# Editing a minibinder against DNA-binding protein HU-beta

The target is DNA-binding protein HU-beta from the Parcubacteria group: MNRDTLIARISKTTQWSRKDVERILLAALEEIMEALRRGEEVSLVGFGQFLVTTRRPRRGVNPRNPEQALQIPAVNVVKFRAGKNLKDAARRAA

The starting design is a helical minibinder of 66 residues: SEEELMRILKDAVRNNSGSPDKAMEQAYEKVKEYAEKNGMAEYFRKQSARNGKAFLAPLLLLAAIQ

Co-folded model of the target and the binder:
């Protein structure tokens, strides 16, 4: 399902115009992205939580020269933790 | 509680059928009242100062599709 199909379905569910749905959807996504850029979590009741975690720095080896140690730097990773209502919806999928 | 917050958002959507702007306005005022009563006024004020009413957009959309 692409963005345009999602907008159309939300428009039917909410009785909002497609233009209004698009505006609210994009605003919601932008708010989530901005919060994550700040390292903040976004909790959506029953749906889930968006957060940023940091993978620890690691030591490795150069694959072309295994005798050479490499420092693999820490990296920020976006994570999503599904909430109860979202998990329940997936269990009812046929 | 989170259930009360979602109920506030759902009521705002239901009471303002076809108008996400009016739903957002009602949600904003009701969430402000909720936050003040539940010791969350500073969090609400900080989010509101940063992004205006738009910080509620994810929750409003979630409420509207349920």
């Amino acid at each position: 399902m692409n963005r345009d199909t999602l907008i159309a379905r939300i428009s039917k569910t909410t009785q909002w115009s497609r233009k209004d749905v698009e505006r609210i959807l994009l605003a919601a996504l932008e708010e989530i992205m901005e919060a994550l850029r700040r390292g903040e979590e976004v909790s959506l009741v029953g749906f889930g939580q968006f957060l940023v975690t940091t993978r620890r720095p690691r030591r490795g080896v150069n694959p072309r020269n295994p005798e050479q140690a490499l420092q693999i730097p820490a990296v920020n990773v976006v994570k999503f933790r599904a909430g109860k209502n979202l998990k329940d919806a997936a269990r009812r999928a046929a | 509680s989170e259930e009360e917050l979602m109920r506030i958002l759902k009521d705002a959507v239901r009471n303002n059928s076809g108008s996400p702007d009016k739903a957002m306005e009602q949600a904003y005022e009701k969430v402000k009242e909720y936050a003040e009563k539940n010791g969350m006024a500073e969090y609400f004020r900080k989010q509101s100062a940063r992004n205006g009413k738009a910080f509620l957009a994810p929750l409003l959309l979630l409420a509207a599709i349920q």

The site combines a helical surface of the target, including I10, I24, L25, A28 and I32, with its strand residues L44 and F47. Binder helix 4 lies across this hydrophobic patch. Binder helices 1 and 2 reach target loops at W16 and V45, while helix 3 faces the target's charged E31, R38 and E40. All structures and effects on binding described here come from computation, not experiment.

## P20A

P20A leaves the design an equally good predicted binder. In binder helix 2, P20 rests against target W16, D20 and I24. Alanine no longer reaches I24, and binder A64 leaves target W16. In possible compensation, binder A23 meets W16 and binder G18 forms a backbone hydrogen bond with target T14. The starting design remains the running best.

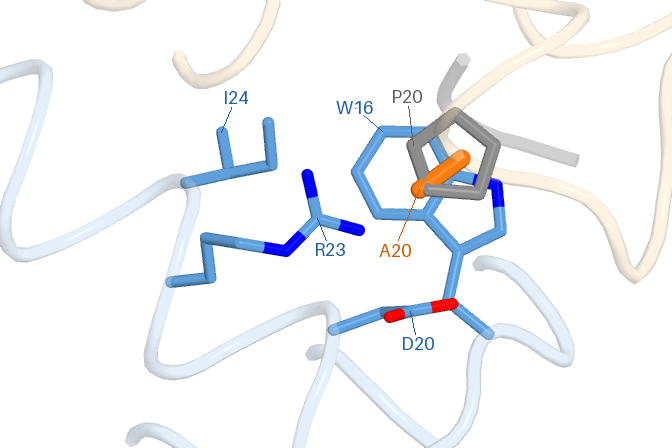
P20A is shown with the old side chain in gray, the new one in orange, and target W16, D20, R23 and I24 in blue. The close-ups each come from a single predicted structure, whose polar contacts are dashed; the text goes by what most predictions agree on, which may be fewer bonds.

## E2I

When E2I is modeled, the complex is destabilized. Both side chains touch target V45 from binder helix 1, but in the variant binder L61 loses target I24 and binder L62 loses target F47. A branched hydrophobic residue seems a natural partner for valine, yet it may shift the binder at the expense of helix 4. The edit is dropped.

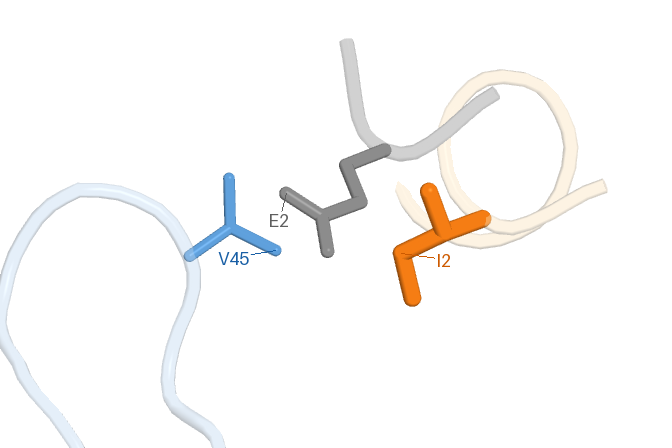
E2I is shown beside target V45.

## R7K

Grafting R7K onto the running best leaves its predicted grip unchanged. Neither residue makes a lasting target contact from this position in helix 1, and the positive charge is conserved. Binder P58 loses contact with target I32 at no apparent cost. R7 stays.

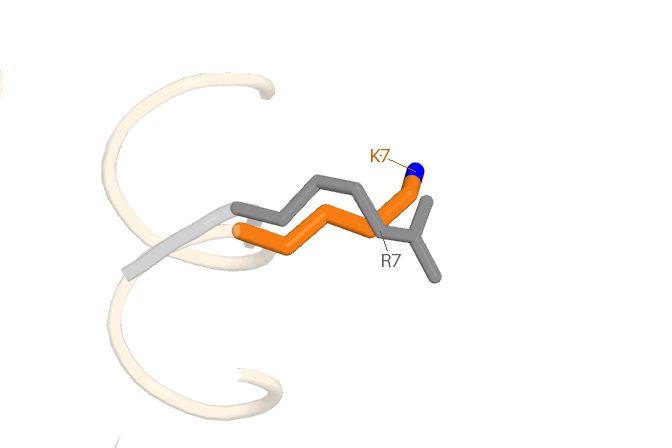
R7K is shown with no target residue near enough to draw.

## D21Y

Relative to the running best, D21Y makes the computed interaction weaker. D21, in binder helix 2, forms a salt bridge with target R23. Tyrosine lies against that arginine but cannot pair with its charge, which probably explains the loss. Binder L60 and L61 also lose target W16 and I24, respectively, and new contacts with target V45 and E40 do not make up the difference. D21 is retained.

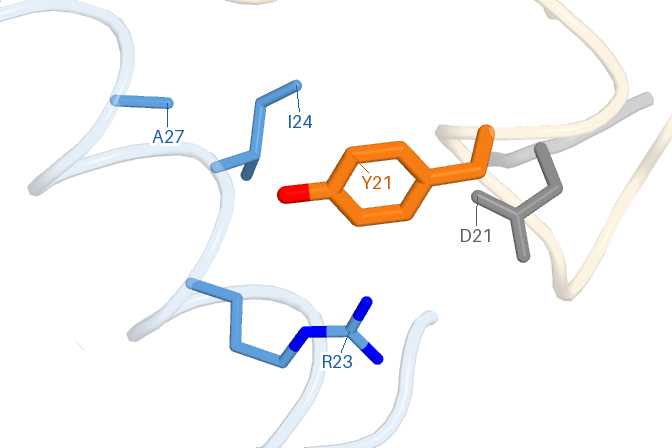
D21Y is shown with target R23, I24 and A27.

## I65N

I65N leaves the design a far weaker binder in the prediction. I65, on binder helix 4, sits against target I10. Asparagine still touches I10, but it likely pays for shedding water beside a side chain that offers no hydrogen bond in return. Binder P20 also loses target I24, while binder M6 gains target V45. The edit is discarded.

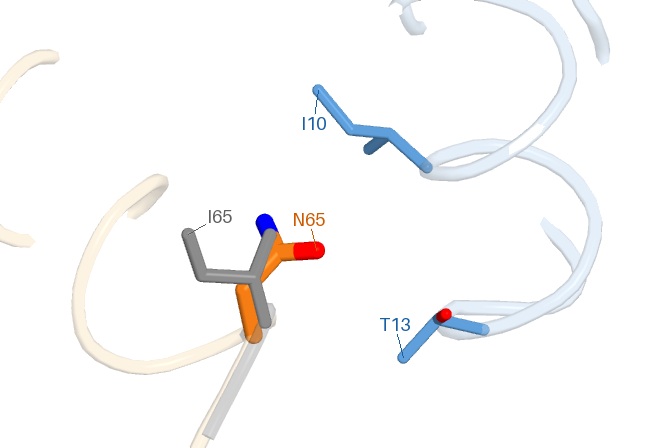
I65N is shown with target I10 and T13.

## P20L

When P20L is modeled, the complex is stabilized. Leucine keeps proline's target partners, W16, D20 and I24, and its longer side chain may fill the space among them better than proline or alanine does. Binder L60 moves from target W16 to I24, and binder M6 picks up target V45. P20L enters the running best.

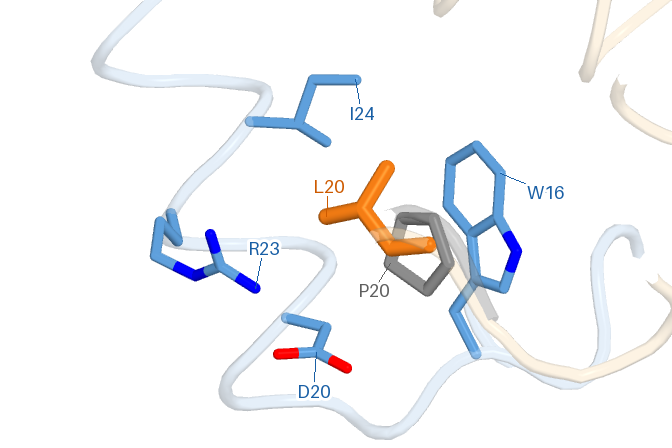
P20L is shown among target W16, D20, R23 and I24.

## N51S

Grafting N51S onto the running best improves its predicted grip. N51, in binder helix 3, both presses against target E31 and hydrogen bonds to it. Serine keeps only the hydrogen bond, and binder L61 loses target I10. The smaller residue may relieve crowding, but the contacts alone do not explain the gain. N51S is carried forward with P20L.

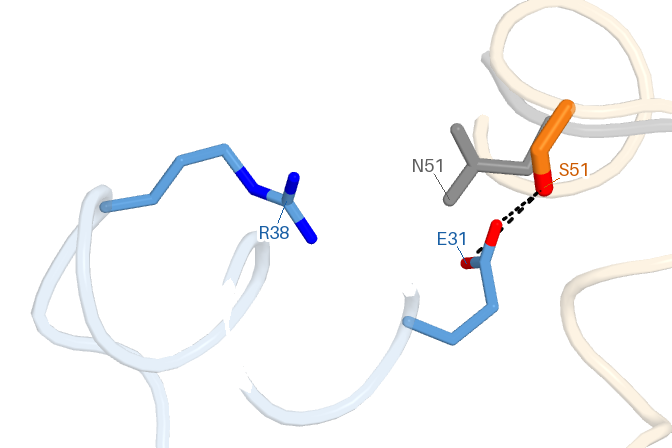
N51S is shown with target E31 and R38.

## L62A

Relative to the running best, L62A makes the modeled interaction stronger. L62, on binder helix 4, contacts target L44 and F47, whereas alanine reaches only L44. Elsewhere, binder L5 meets target V45, binder P58 meets target L44, and binder Q66 hydrogen bonds to the backbone of V45, although binder S51 loses its bond to target E31. Removing bulk appears to let the binder settle against the target's strand and loop. L62A joins P20L and N51S in the running best.

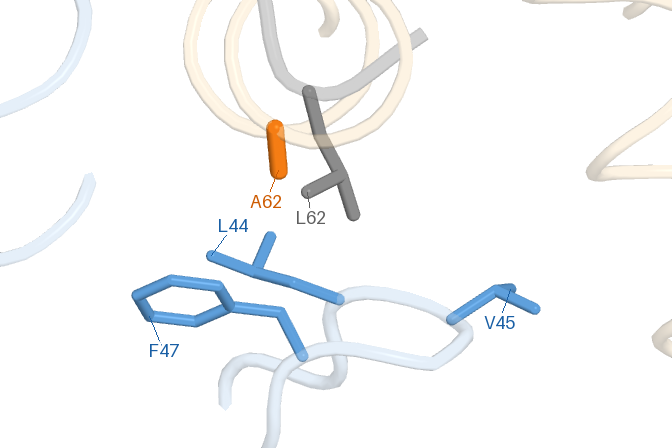
L62A is shown with target L44, V45 and F47.

## Q66S

Q66S leaves the design a weaker predicted binder. The binder's terminal glutamine lies against target G46 and F47 and hydrogen bonds to target N85 and the V45 backbone. Serine is also polar but is presumably too short, and it holds none of these contacts. Binder L5 and P58 also lose target V45 and L44, respectively. Q66 stays.

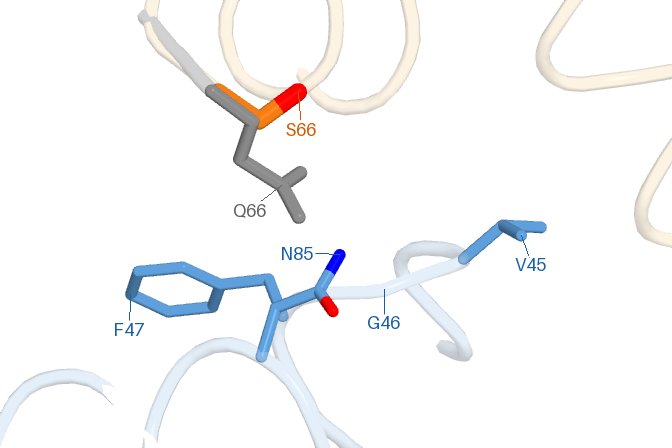
Q66S is shown with target V45, G46, F47 and N85.

## A62Y

When A62Y is modeled, the complex is destabilized. Tyrosine keeps alanine's contact with target L44, reaches F47, and hydrogen bonds to target N85 and the backbones of V45 and F47. However, binder L5 and M6 both lose V45, and binder P58 loses L44. Like leucine, the large ring may prop the surfaces apart, so a side chain rich in contacts can still cost the interface as a whole. A62 is retained.

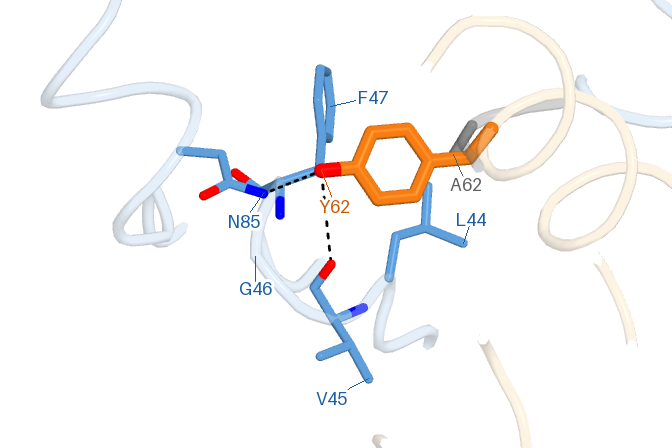
A62Y is shown with target L44, V45, G46, F47 and N85.

## L20I

Grafting L20I onto the running best loosens its predicted grip. Both isomers touch target W16, D20 and I24, so the contacts do not explain the difference. Isoleucine branches closer to the backbone, which may suit the helix or the available space less well. L20 stays.

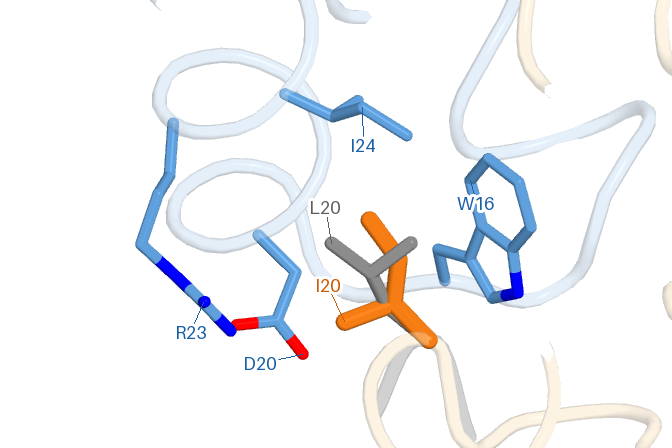
L20I is shown among target W16, D20, R23 and I24.

## E2D

Relative to the running best, E2D makes the computed interaction neither stronger nor weaker. Aspartate preserves the negative charge and the contact with target V45, so the extra length of glutamate seems unnecessary. Binder A62 gains contact with target F47 without evident benefit. The edit is not adopted.

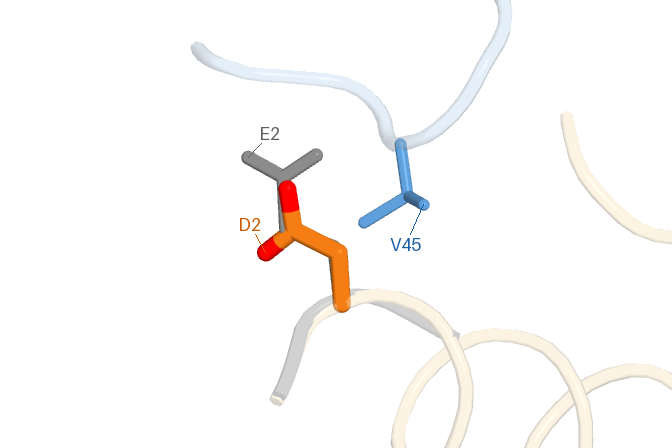
E2D is shown beside target V45.

## V13A

V13A leaves the design an equally good binder in the model. Alanine, like valine, reaches target W16 from helix 1, and binder A23 now touches that tryptophan too, perhaps offsetting the lost bulk. The running best keeps V13.

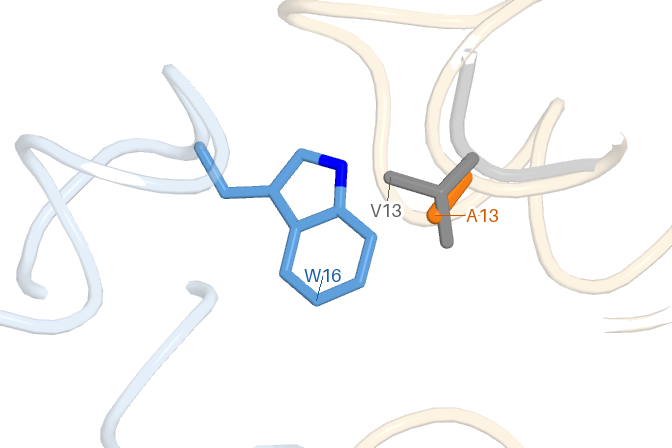
V13A is shown beside target W16.

## P58M

When P58M is modeled, the complex is greatly destabilized. P58, on binder helix 4, nestles among target A28, E31, I32 and L44. The variant cannot be placed reliably on the target, so its contacts are unknown. A long methionine may not fit where the compact ring sits, or the helix may depend on proline for its shape. P58 is retained.

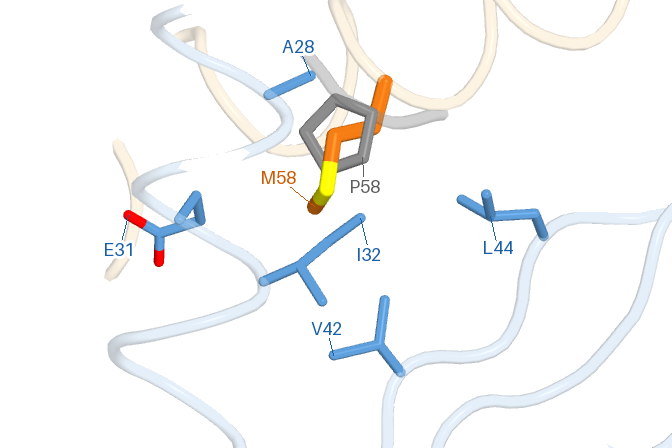
P58M is shown with target A28, E31, I32, V42 and L44.

## L5A

Grafting L5A onto the running best loosens its computed grip. L5, in binder helix 1, leans on target V45, while alanine finds no consistent partner. Binder P58, L61 and Q66 also lose target L44, I24 and F47, respectively, suggesting that leucine helps seat the whole binder. The bond from binder S51 to target E31 returns, as it does with Q66S and A62Y, but rescues none of these variants. L5 stays.

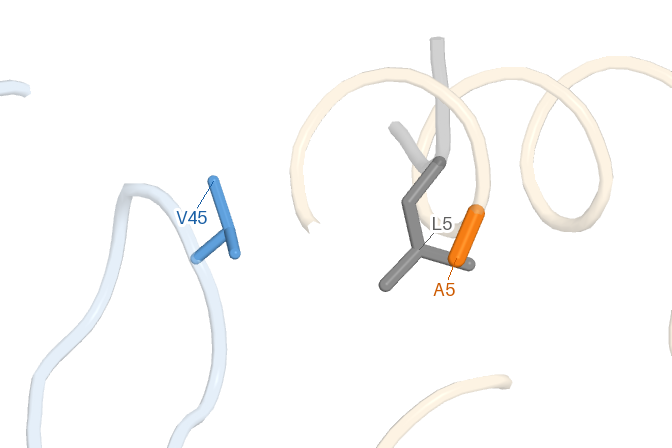
L5A is shown beside target V45.

## M6L

Relative to the running best, M6L makes the predicted interaction neither stronger nor weaker. Either hydrophobic side chain covers target V45 from helix 1. Binder A62 gains target F47 while binder I65 loses target I10, changes that may cancel. The edit is not carried forward.

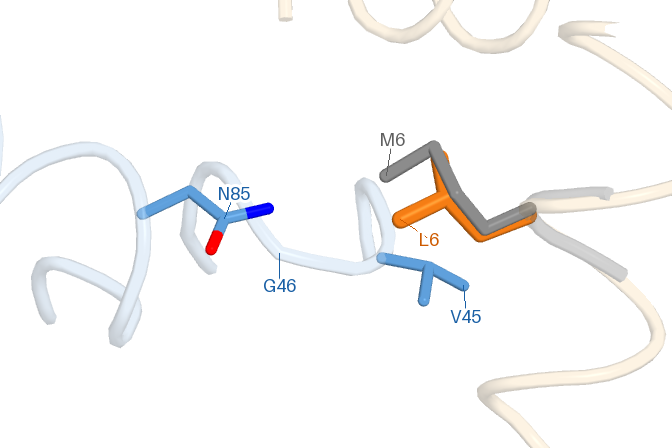
M6L is shown with target V45, G46 and N85.

## E2G

E2G leaves the design an equally good predicted binder. Glutamate rests on target V45, which glycine only grazes. Taken with E2D and E2I, this suggests that the side chain at binder position 2 contributes little, although a branched hydrophobic one can interfere. E2 remains.

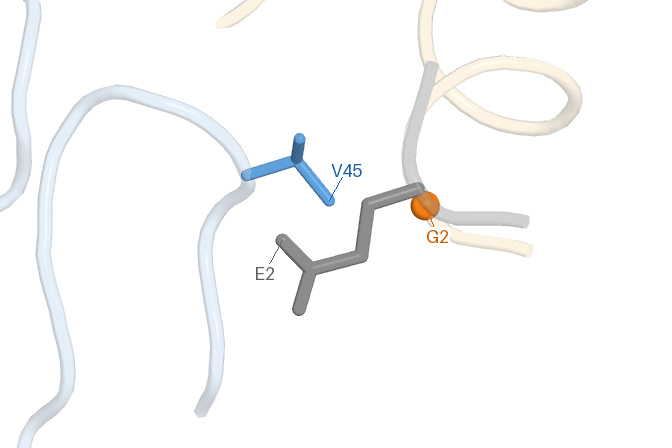
E2G is shown beside target V45.

## S19F

When S19F is modeled, the complex is severely destabilized. S19 lies in the binder loop before helix 2 and only brushes target W16. No dependable arrangement of the complex emerges with phenylalanine, so the cause is uncertain. The ring may crowd target Q15 and W16 or disturb the binder's own loop. The edit is discarded.

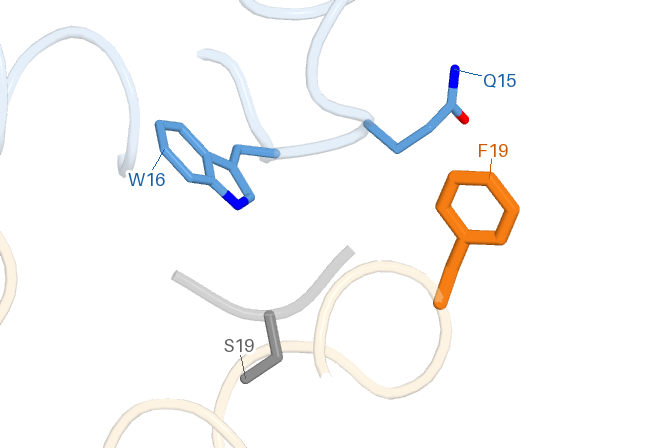
S19F is shown laid onto the earlier design's pose, beside target Q15 and W16.

## The design with P20L, N51S and L62A

The overall best carries P20L, N51S and L62A: SEEELMRILKDAVRNNSGSLDKAMEQAYEKVKEYAEKNGMAEYFRKQSARSGKAFLAPLLLAAAIQ

It is predicted to bind far better than the starting design, and its interface is modeled with confidence.

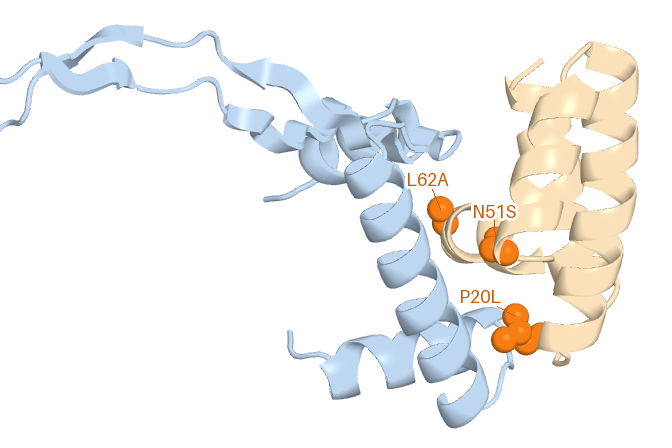
The final complex is shown with the target in pale blue, the binder in pale orange, and the side chains that differ from the start as orange spheres.

## What this target wants from a binder

The predictions favor a hydrophobic face on binder helix 4 with carefully sized side chains. Compact P58 sits against target A28, I32 and L44, L61 covers target I24 and L25, and nonpolar I65 meets target I10. At binder position 62, alanine is preferred to leucine or tyrosine, apparently because it lets other residues engage. These include binder L5, on target V45, and binder Q66, whose long polar side chain reaches the V45 backbone and target N85.

On binder helix 2, the models favor leucine at position 20, among target W16, D20 and I24, and an acidic residue at 21, opposite target R23. Serine is preferred to asparagine at binder position 51, though its hydrogen bond is absent from the final complex. Binder positions 2, 6, 7 and 13 tolerate conservative edits without gain.

The predictions argue against bulky residues at binder positions 19, 58 and 62, isoleucine at 2 or 20, shortened side chains at 5 or 66, tyrosine in place of the charge at 21, and a polar residue at 65.